Substitutions in a nanobody against an Enterobacterales regulatory protein

The target was a regulatory protein from Enterobacterales, possibly one domain of it: MGSSHHHHHHSSGLVPRGSHMESFLLSKVSFVIKKIRLEKGMTQEDLAYKSNLDATYISGIERNSRNLTIKSLELIMKGLEVSDVVFFEMLIKEILKHD

The starting nanobody, numbered sequentially along its chain, was: EVQLVESGGGLVQPGGSLRLSCAASGRTSSAIFMAWYRQAPGKGRELVAGIFFSGNLIYADSVKGRFTISRDNAKNTLYLQMNSLRPEDTAVYYCVAVIVELRSGGGLDLELFWYWGQGTLVTVSS

The predicted pose of the binder on its target:
Amino acid sequence: MGSSHHHHHHSSGLVPRGSHMESFLLSKVSFVIKKIRLEKGMTQEDLAYKSNLDATYISGIERNSRNLTIKSLELIMKGLEVSDVVFFEMLIKEILKHD
Amino acid sequence: EVQLVESGGGLVQPGGSLRLSCAASGRTSSAIFMAWYRQAPGKGRELVAGIFFSGNLIYADSVKGRFTISRDNAKNTLYLQMNSLRPEDTAVYYCVAVIVELRSGGGLDLELFWYWGQGTLVTVSS
């Protein structure tokens, strides 16, 4: 009983797994980046400067038209002046908003 | 590997109280989110209460003021104190932990792993 549930971490989530899940997650990450930037009153150029990234890269990330790397995400979180804990908390909150 | 084992369910009269426990093992001490979900007969699973790594709490509107989520990090245990229980609280209650993992490879290899316990049944009936 319990052991089968412990080993089904991919199948028992609220959102289906697979390639659709990966695309869905990346779009939520991009949305959270934009949300935090706007809440802090930053332009895309402000964020680019503080993250040591190109403004066209920031724009692309927010439009979901560029691949986001872990290194770039870390730079963006630093530029937004948010910890990874805060960022992932916001990501989870966004995922929990079902339509 | 992550394991979550719920306990504390049972039969209780309306207005009564129960405390659920979730013994966690593995990497759950670094989970970004731990929560209780419930599933009533014929319904989907719904979030009841959650606690973020930051300590921030969330509750379903239907349980605010009656239920309290808490975590004992030393015991690696998640609790749900349920007071003023109602028949509509009858459900199987599941402990959940969400862990962020980074995968090797090019591009963003970030995944949120949702771990679920086996569930514990709570029945509120006169």
């Amino acid at each position: 009983m319990g052991s089968s549930h412990h080993h089904h971490h991919h199948s028992s989530g609220l959102v289906p797994r697979g390639s659709h899940m990966e695309s869905f997650l990346l779009s939520k990450v991009s949305f959270v980046i934009k949300k935090i930037r706007l809440e802090k009153g930053m332009t895309q150029e402000d964020l680019a400067y503080k993250s040591n990234l190109d403004a066209t890269y920031i724009s692309g990330i927010e439009r979901n038209s560029r691949n986001l790397t872990i290194k770039s995400l870390e730079l963006i979180m630093k530029g937004l002046e948010v910890s990874d804990v805060v960022f992932f908390e916001m990501l989870i909150k966004e995922i929990l908003k079902h339509d | 590997e992550v394991q979550l084992v719920e306990s504390g369910g049972g039969l209780v009269q309306p207005g009564g109280s129960l405390r659920l426990s979730c013994a966690a093992s593995g990497r759950t001490s670094s989970a970004i989110f731990m929560a209780w979900y419930r599933q009533a007969p014929g319904k989907g699973r719904e979030l009841v209460a959650g606690i973020f790594f930051s300590g921030n709490l969330i509750y379903a509107d239907s349980v605010k003021g009656r239920f309290t989520i808490s975590r004992d990090n030393a015991k690696n245990t998640l609790y749900l104190q349920m007071n003023s229980l109602r028949p509509e609280d009858t459900a199987v209650y599941y402990c959940v932990a969400v862990i962020v993992e980074l995968r090797s490879g090019g591009g963003l290899d970030l995944e949120l792993f949702w771990y679920w316990g086996q569930g514990t049944l709570v029945t509120v009936s006169s």

Every structure and every effect on binding here was a computer prediction, not a measurement.

1. The first mutant changed the nanobody's L to N at position 108 and W to A at position 114, and was predicted to diminish binding sharply. Both sat in CDR3, where L108 had rested against target L68 and I70 while W114 only grazed target L96. With two hydrophobic side chains gone, no reliable pose emerged, and the blame could not be divided.

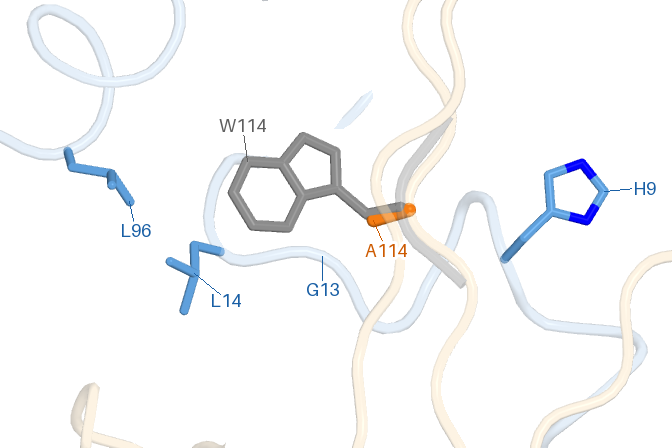
W to A at position 114, overlaid on the template's pose, with the old side chain gray, the new one orange and target H9, G13, L14 and L96 blue. Here and below, any dashes link polar atoms that lie close in one sampled model; the description keeps to bonds found in a majority of the models.

2. In CDR1, F to E at position 33 was expected to hurt badly. The ring had lain against target I92 and L96, and the mutant could not be placed with confidence. A carboxylate probably made a poor partner for those aliphatic side chains.

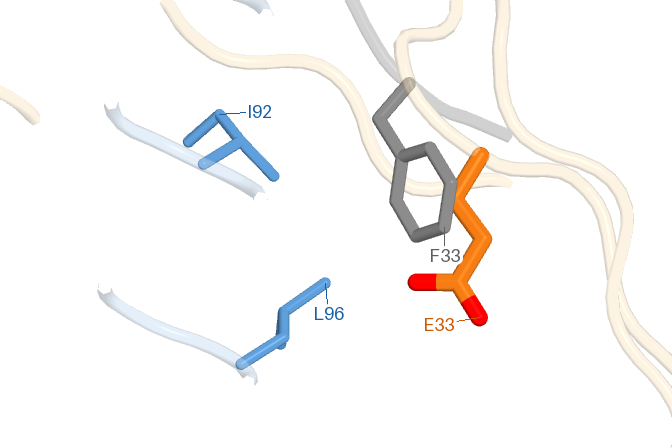
F to E at position 33, with target I92 and L96.

3. Changing S to M at position 54, in CDR2, was predicted to diminish binding. The serine had hydrogen bonded to target E89, which a methionine side chain could not do. That loss may explain why the pose became uncertain.

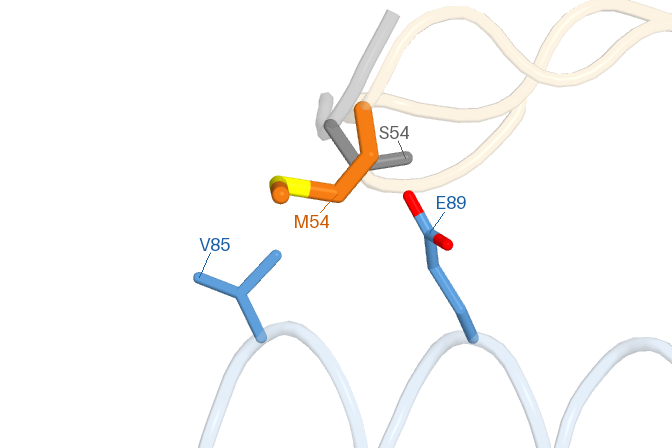
S to M at position 54, with target V85 and E89.

4. Nearby, F to Y at position 52 was expected to hurt. The phenylalanine had nestled against target E89, I92 and K93, whereas tyrosine gave no dependable pose. Perhaps the added hydroxyl lacked room or was costly to bury.

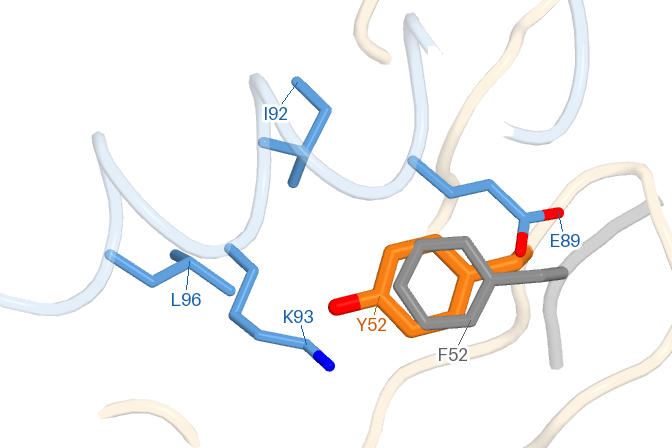
F to Y at position 52, with target E89, I92, K93 and L96.

5. The substitution of S to R at position 54 was predicted to diminish binding greatly. Arginine could in principle have replaced the hydrogen bond to target E89 with a salt bridge, yet no convincing complex appeared. A small hydroxyl seemed to suit the site better than a long, charged side chain.

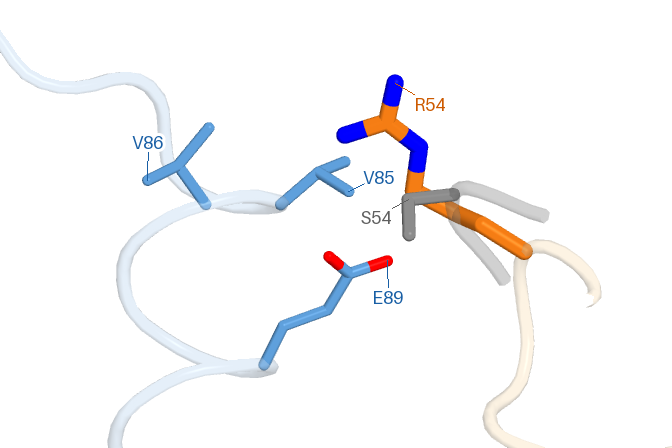
S to R at position 54, with target V85, V86 and E89.

6. With R to P at position 103, in CDR3, binding was expected to stay about the same. Arginine had only brushed target E22, and proline made no lasting contact, suggesting a peripheral site. The pose shifted, binder N56 stopped packing against target E89, and the starting design remained the template.

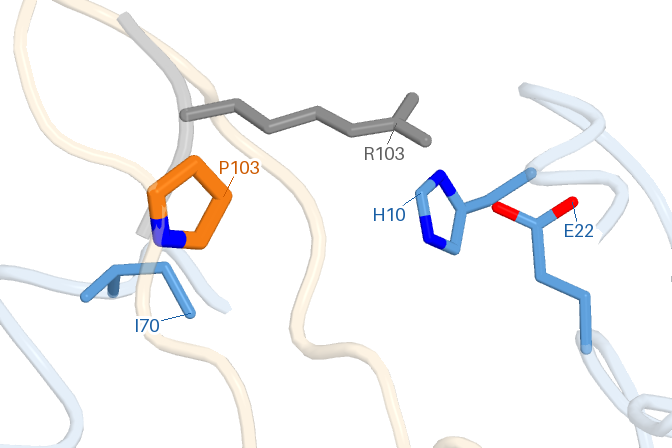
R to P at position 103, with target H10, E22 and I70.

7. Replacing W with P at position 114 was expected to hurt severely, and left the pose unresolved. The tryptophan's faint contact with target L96 did not explain so large an effect. Either losing the ring or constraining the backbone might have disturbed CDR3.

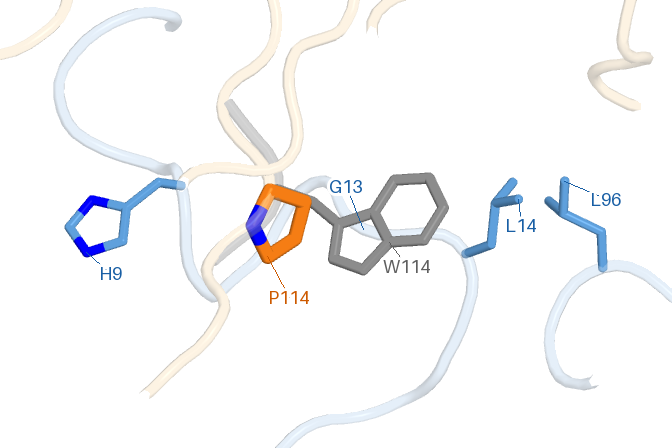
W to P at position 114, overlaid on the template's pose, with target H9, G13, L14 and L96.

8. One residue along, Y to R at position 115 was predicted to make little difference. Neither side chain held a steady target contact. The pose moved and binder I32 lost its packing against target F88, and the template was kept.

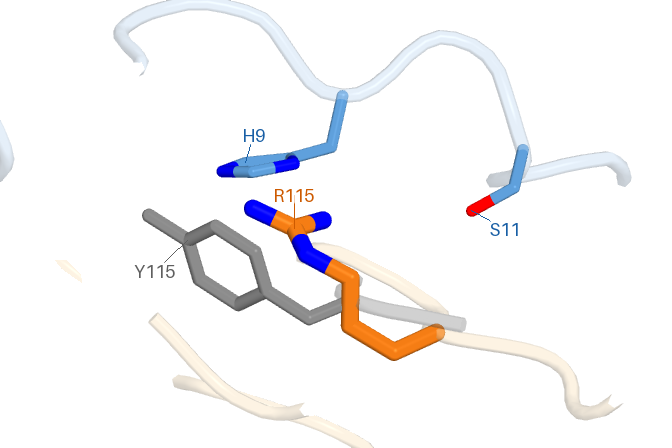
Y to R at position 115, with target H9 and S11.

9. The mutant carrying W to D at position 114 was predicted to diminish binding steeply, again without a trustworthy pose. Every mutant lacking this tryptophan had fared poorly, although it scarcely reached target L96. Its ring may have supported the shape of CDR3.

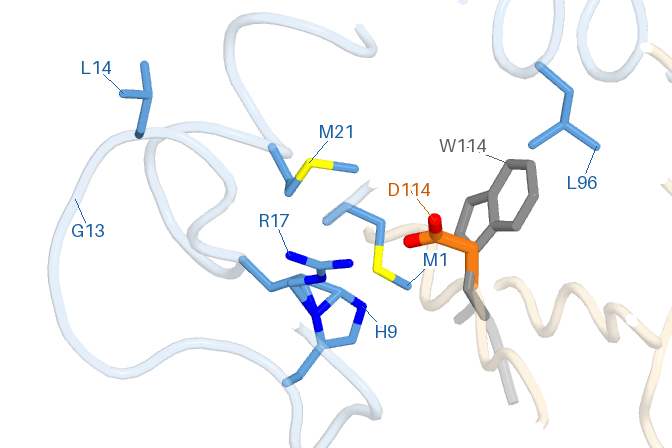
W to D at position 114, with target residues including L14, R17, M21 and L96.

10. Elsewhere in CDR3, G to D at position 107 was expected to help, and this mutant became the template. Both residues merely skimmed target L68 and T69, but the pose shifted: binder L108 gained packing against target L73 and binder L110 against target L25, while binder N56 lost its packing against target E89. The benefit seemed indirect, perhaps from a less flexible loop presenting its leucines better.

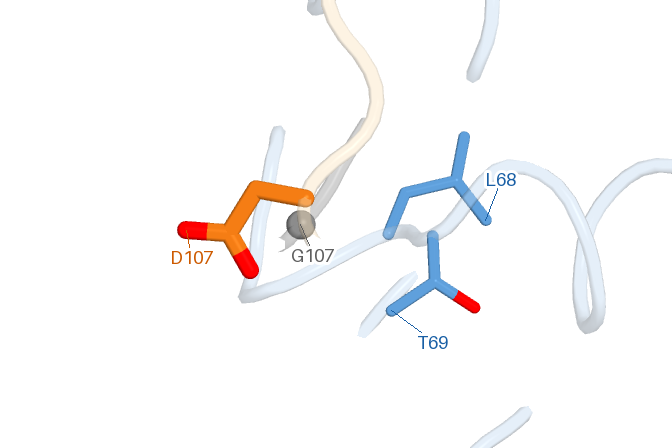
G to D at position 107, with target L68 and T69.

11. Together, S to N at position 54 and R to V at position 103 were expected to hurt greatly. Serine had bonded to target E89, and arginine had sat near the like charge of target R17. Any relief of repulsion was not enough to give a credible pose. The earlier mutants cast suspicion on position 54, though this pair did not isolate it.

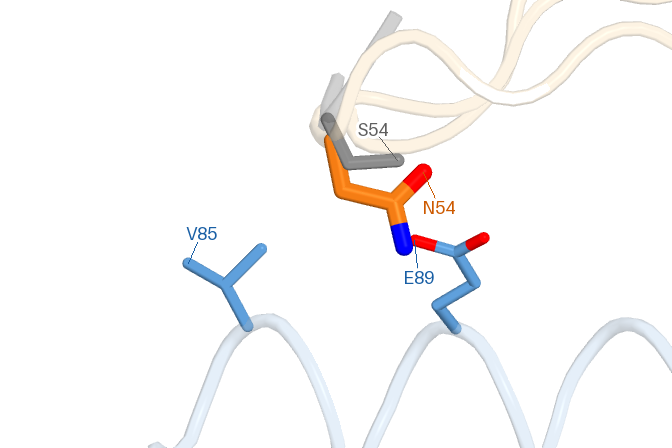
S to N at position 54, overlaid on the template's pose, with target V85 and E89.

12. Shortening L to V at position 112, in CDR3, was predicted to boost binding and was carried forward. Leucine had contacted target L25 and I92, and valine kept only L25. The smaller side chain may have let the nanobody resettle, since backbone hydrogen bonds appeared from binder F53 to target E89 and from binder D107 to target E22 and L68. In exchange, binder L108 gave up its backbone bond with target L68 and its packing against target T69 and I70.

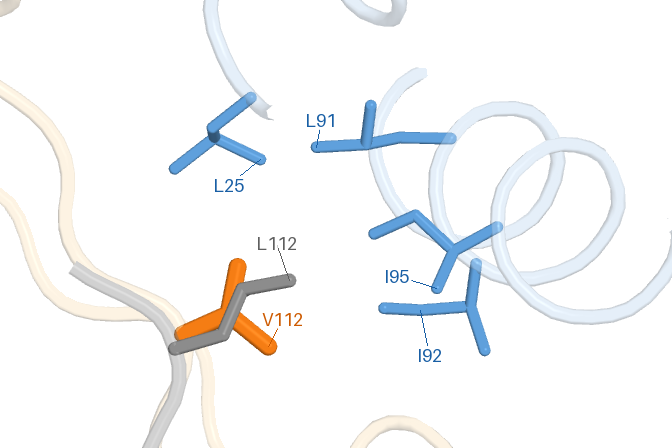
L to V at position 112, with target L25, L91, I92 and I95.

13. Reverting D to G at position 107 was expected to hurt. Despite the nearby negative charge of target E22, aspartate had leaned on target N67 and made backbone hydrogen bonds with target E22 and L68. Glycine only lightly touched target L68 and T69, and neighboring contacts rearranged, consistent with aspartate steadying the loop.

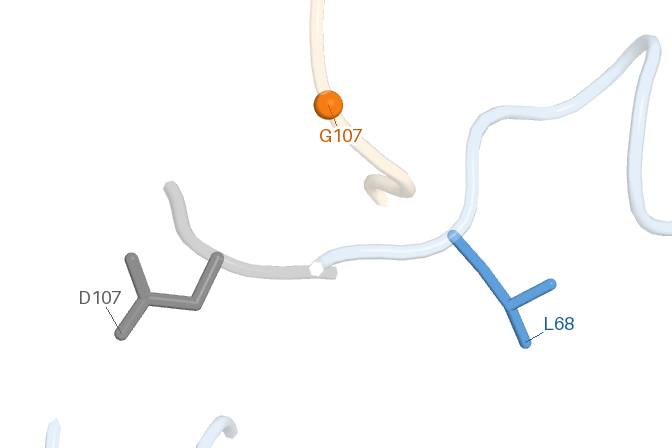
D to G at position 107, with the template overlaid on the new pose and target L68 drawn.

14. Pairing D to L at position 107 with L to D at position 108 was predicted to diminish binding. Position 107 lost its steady contacts, and D108 met target I70 where leucine had covered target L25, L26 and L68. Binder D109 also lost its hold on target T69 and I70. Moving a charge onto this hydrophobic patch was a plausible cost, though inseparable from the loss of D107.

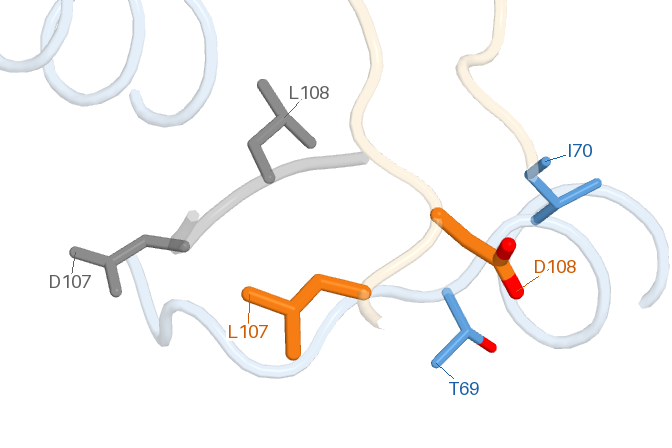
D to L at position 107 and L to D at position 108, with the template overlaid on the new pose and target T69 and I70 drawn.

15. The CDR3 substitutions D to I at position 109 and F to I at position 113 were expected to help, and both entered the template. Aspartate had engaged target L68, T69 and I70, whereas I109 hardly reached target E22; position 113 lost a faint contact with target S12. As the pose shifted, binder L102 moved from target I70 to F88, binder S104 settled against target I70, and binder D107 traded its backbone bonds for a hydrogen bond to target N67. This rearrangement may have supplied the gain, but neither substitution could be credited alone.

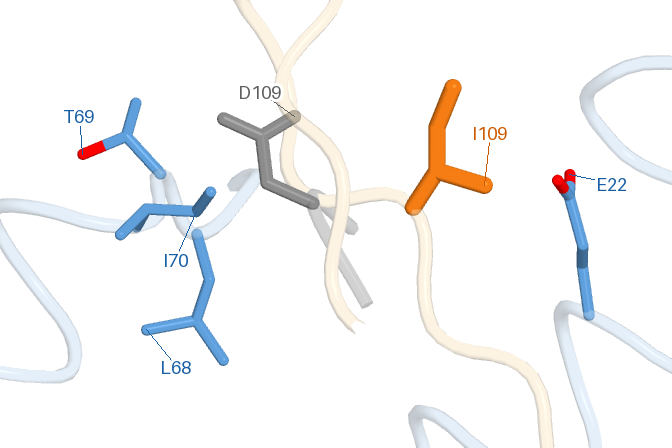
D to I at position 109, with target E22, L68, T69 and I70.

16. Changing V to Y at position 112 was predicted to diminish binding drastically. Valine had fitted against target L25, while tyrosine yielded no reliable placement. Since valine had also outperformed leucine, space here was probably limited.

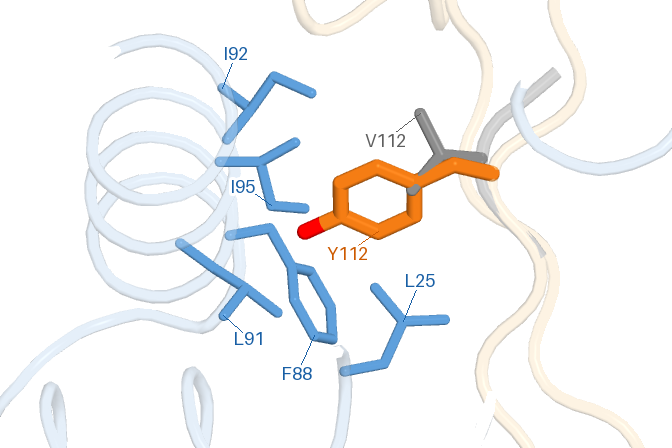
V to Y at position 112, with target L25, F88, L91, I92 and I95.

The best design overall was mutant 15, combining G to D at position 107, D to I at position 109, L to V at position 112 and F to I at position 113. It was predicted to bind far better than the start, with moderate confidence in its modelled interface.

Its sequence was: EVQLVESGGGLVQPGGSLRLSCAASGRTSSAIFMAWYRQAPGKGRELVAGIFFSGNLIYADSVKGRFTISRDNAKNTLYLQMNSLRPEDTAVYYCVAVIVELRSGGDLILEVIWYWGQGTLVTVSS

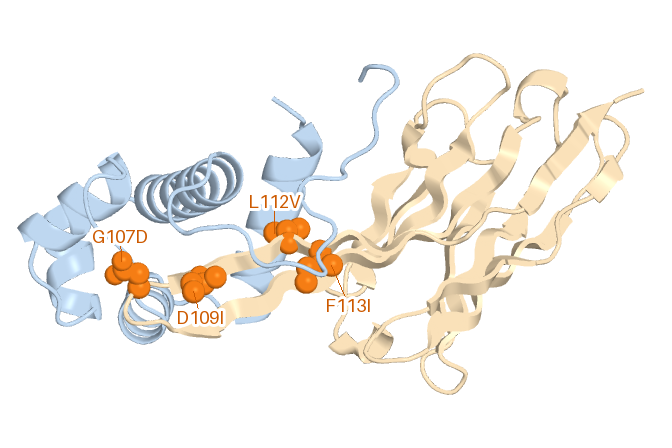
The final complex, with the target pale blue, the nanobody pale orange and side chains differing from the start as orange spheres.

The predictions favored hydrophobic cover for the target's helical surface from V85 to L96, supplied by binder I32, F33, F52, F53, V100 and L102, with a small serine at position 54 hydrogen bonding to target E89. In CDR3, they favored aspartate at 107 beside target N67, leucine at 108 against target L68 to I70, leucine at 110 against target L25 and L91, and a compact valine at 112 against target L25. Isoleucines at 109 and 113 were favored as a pair. They disfavored a negative charge at binder position 33, an added hydroxyl at 52, larger side chains at 54 or 112, glycine at 107 and, less certainly, polar residues at 108. They also favored keeping binder W114, however little of the target it touched.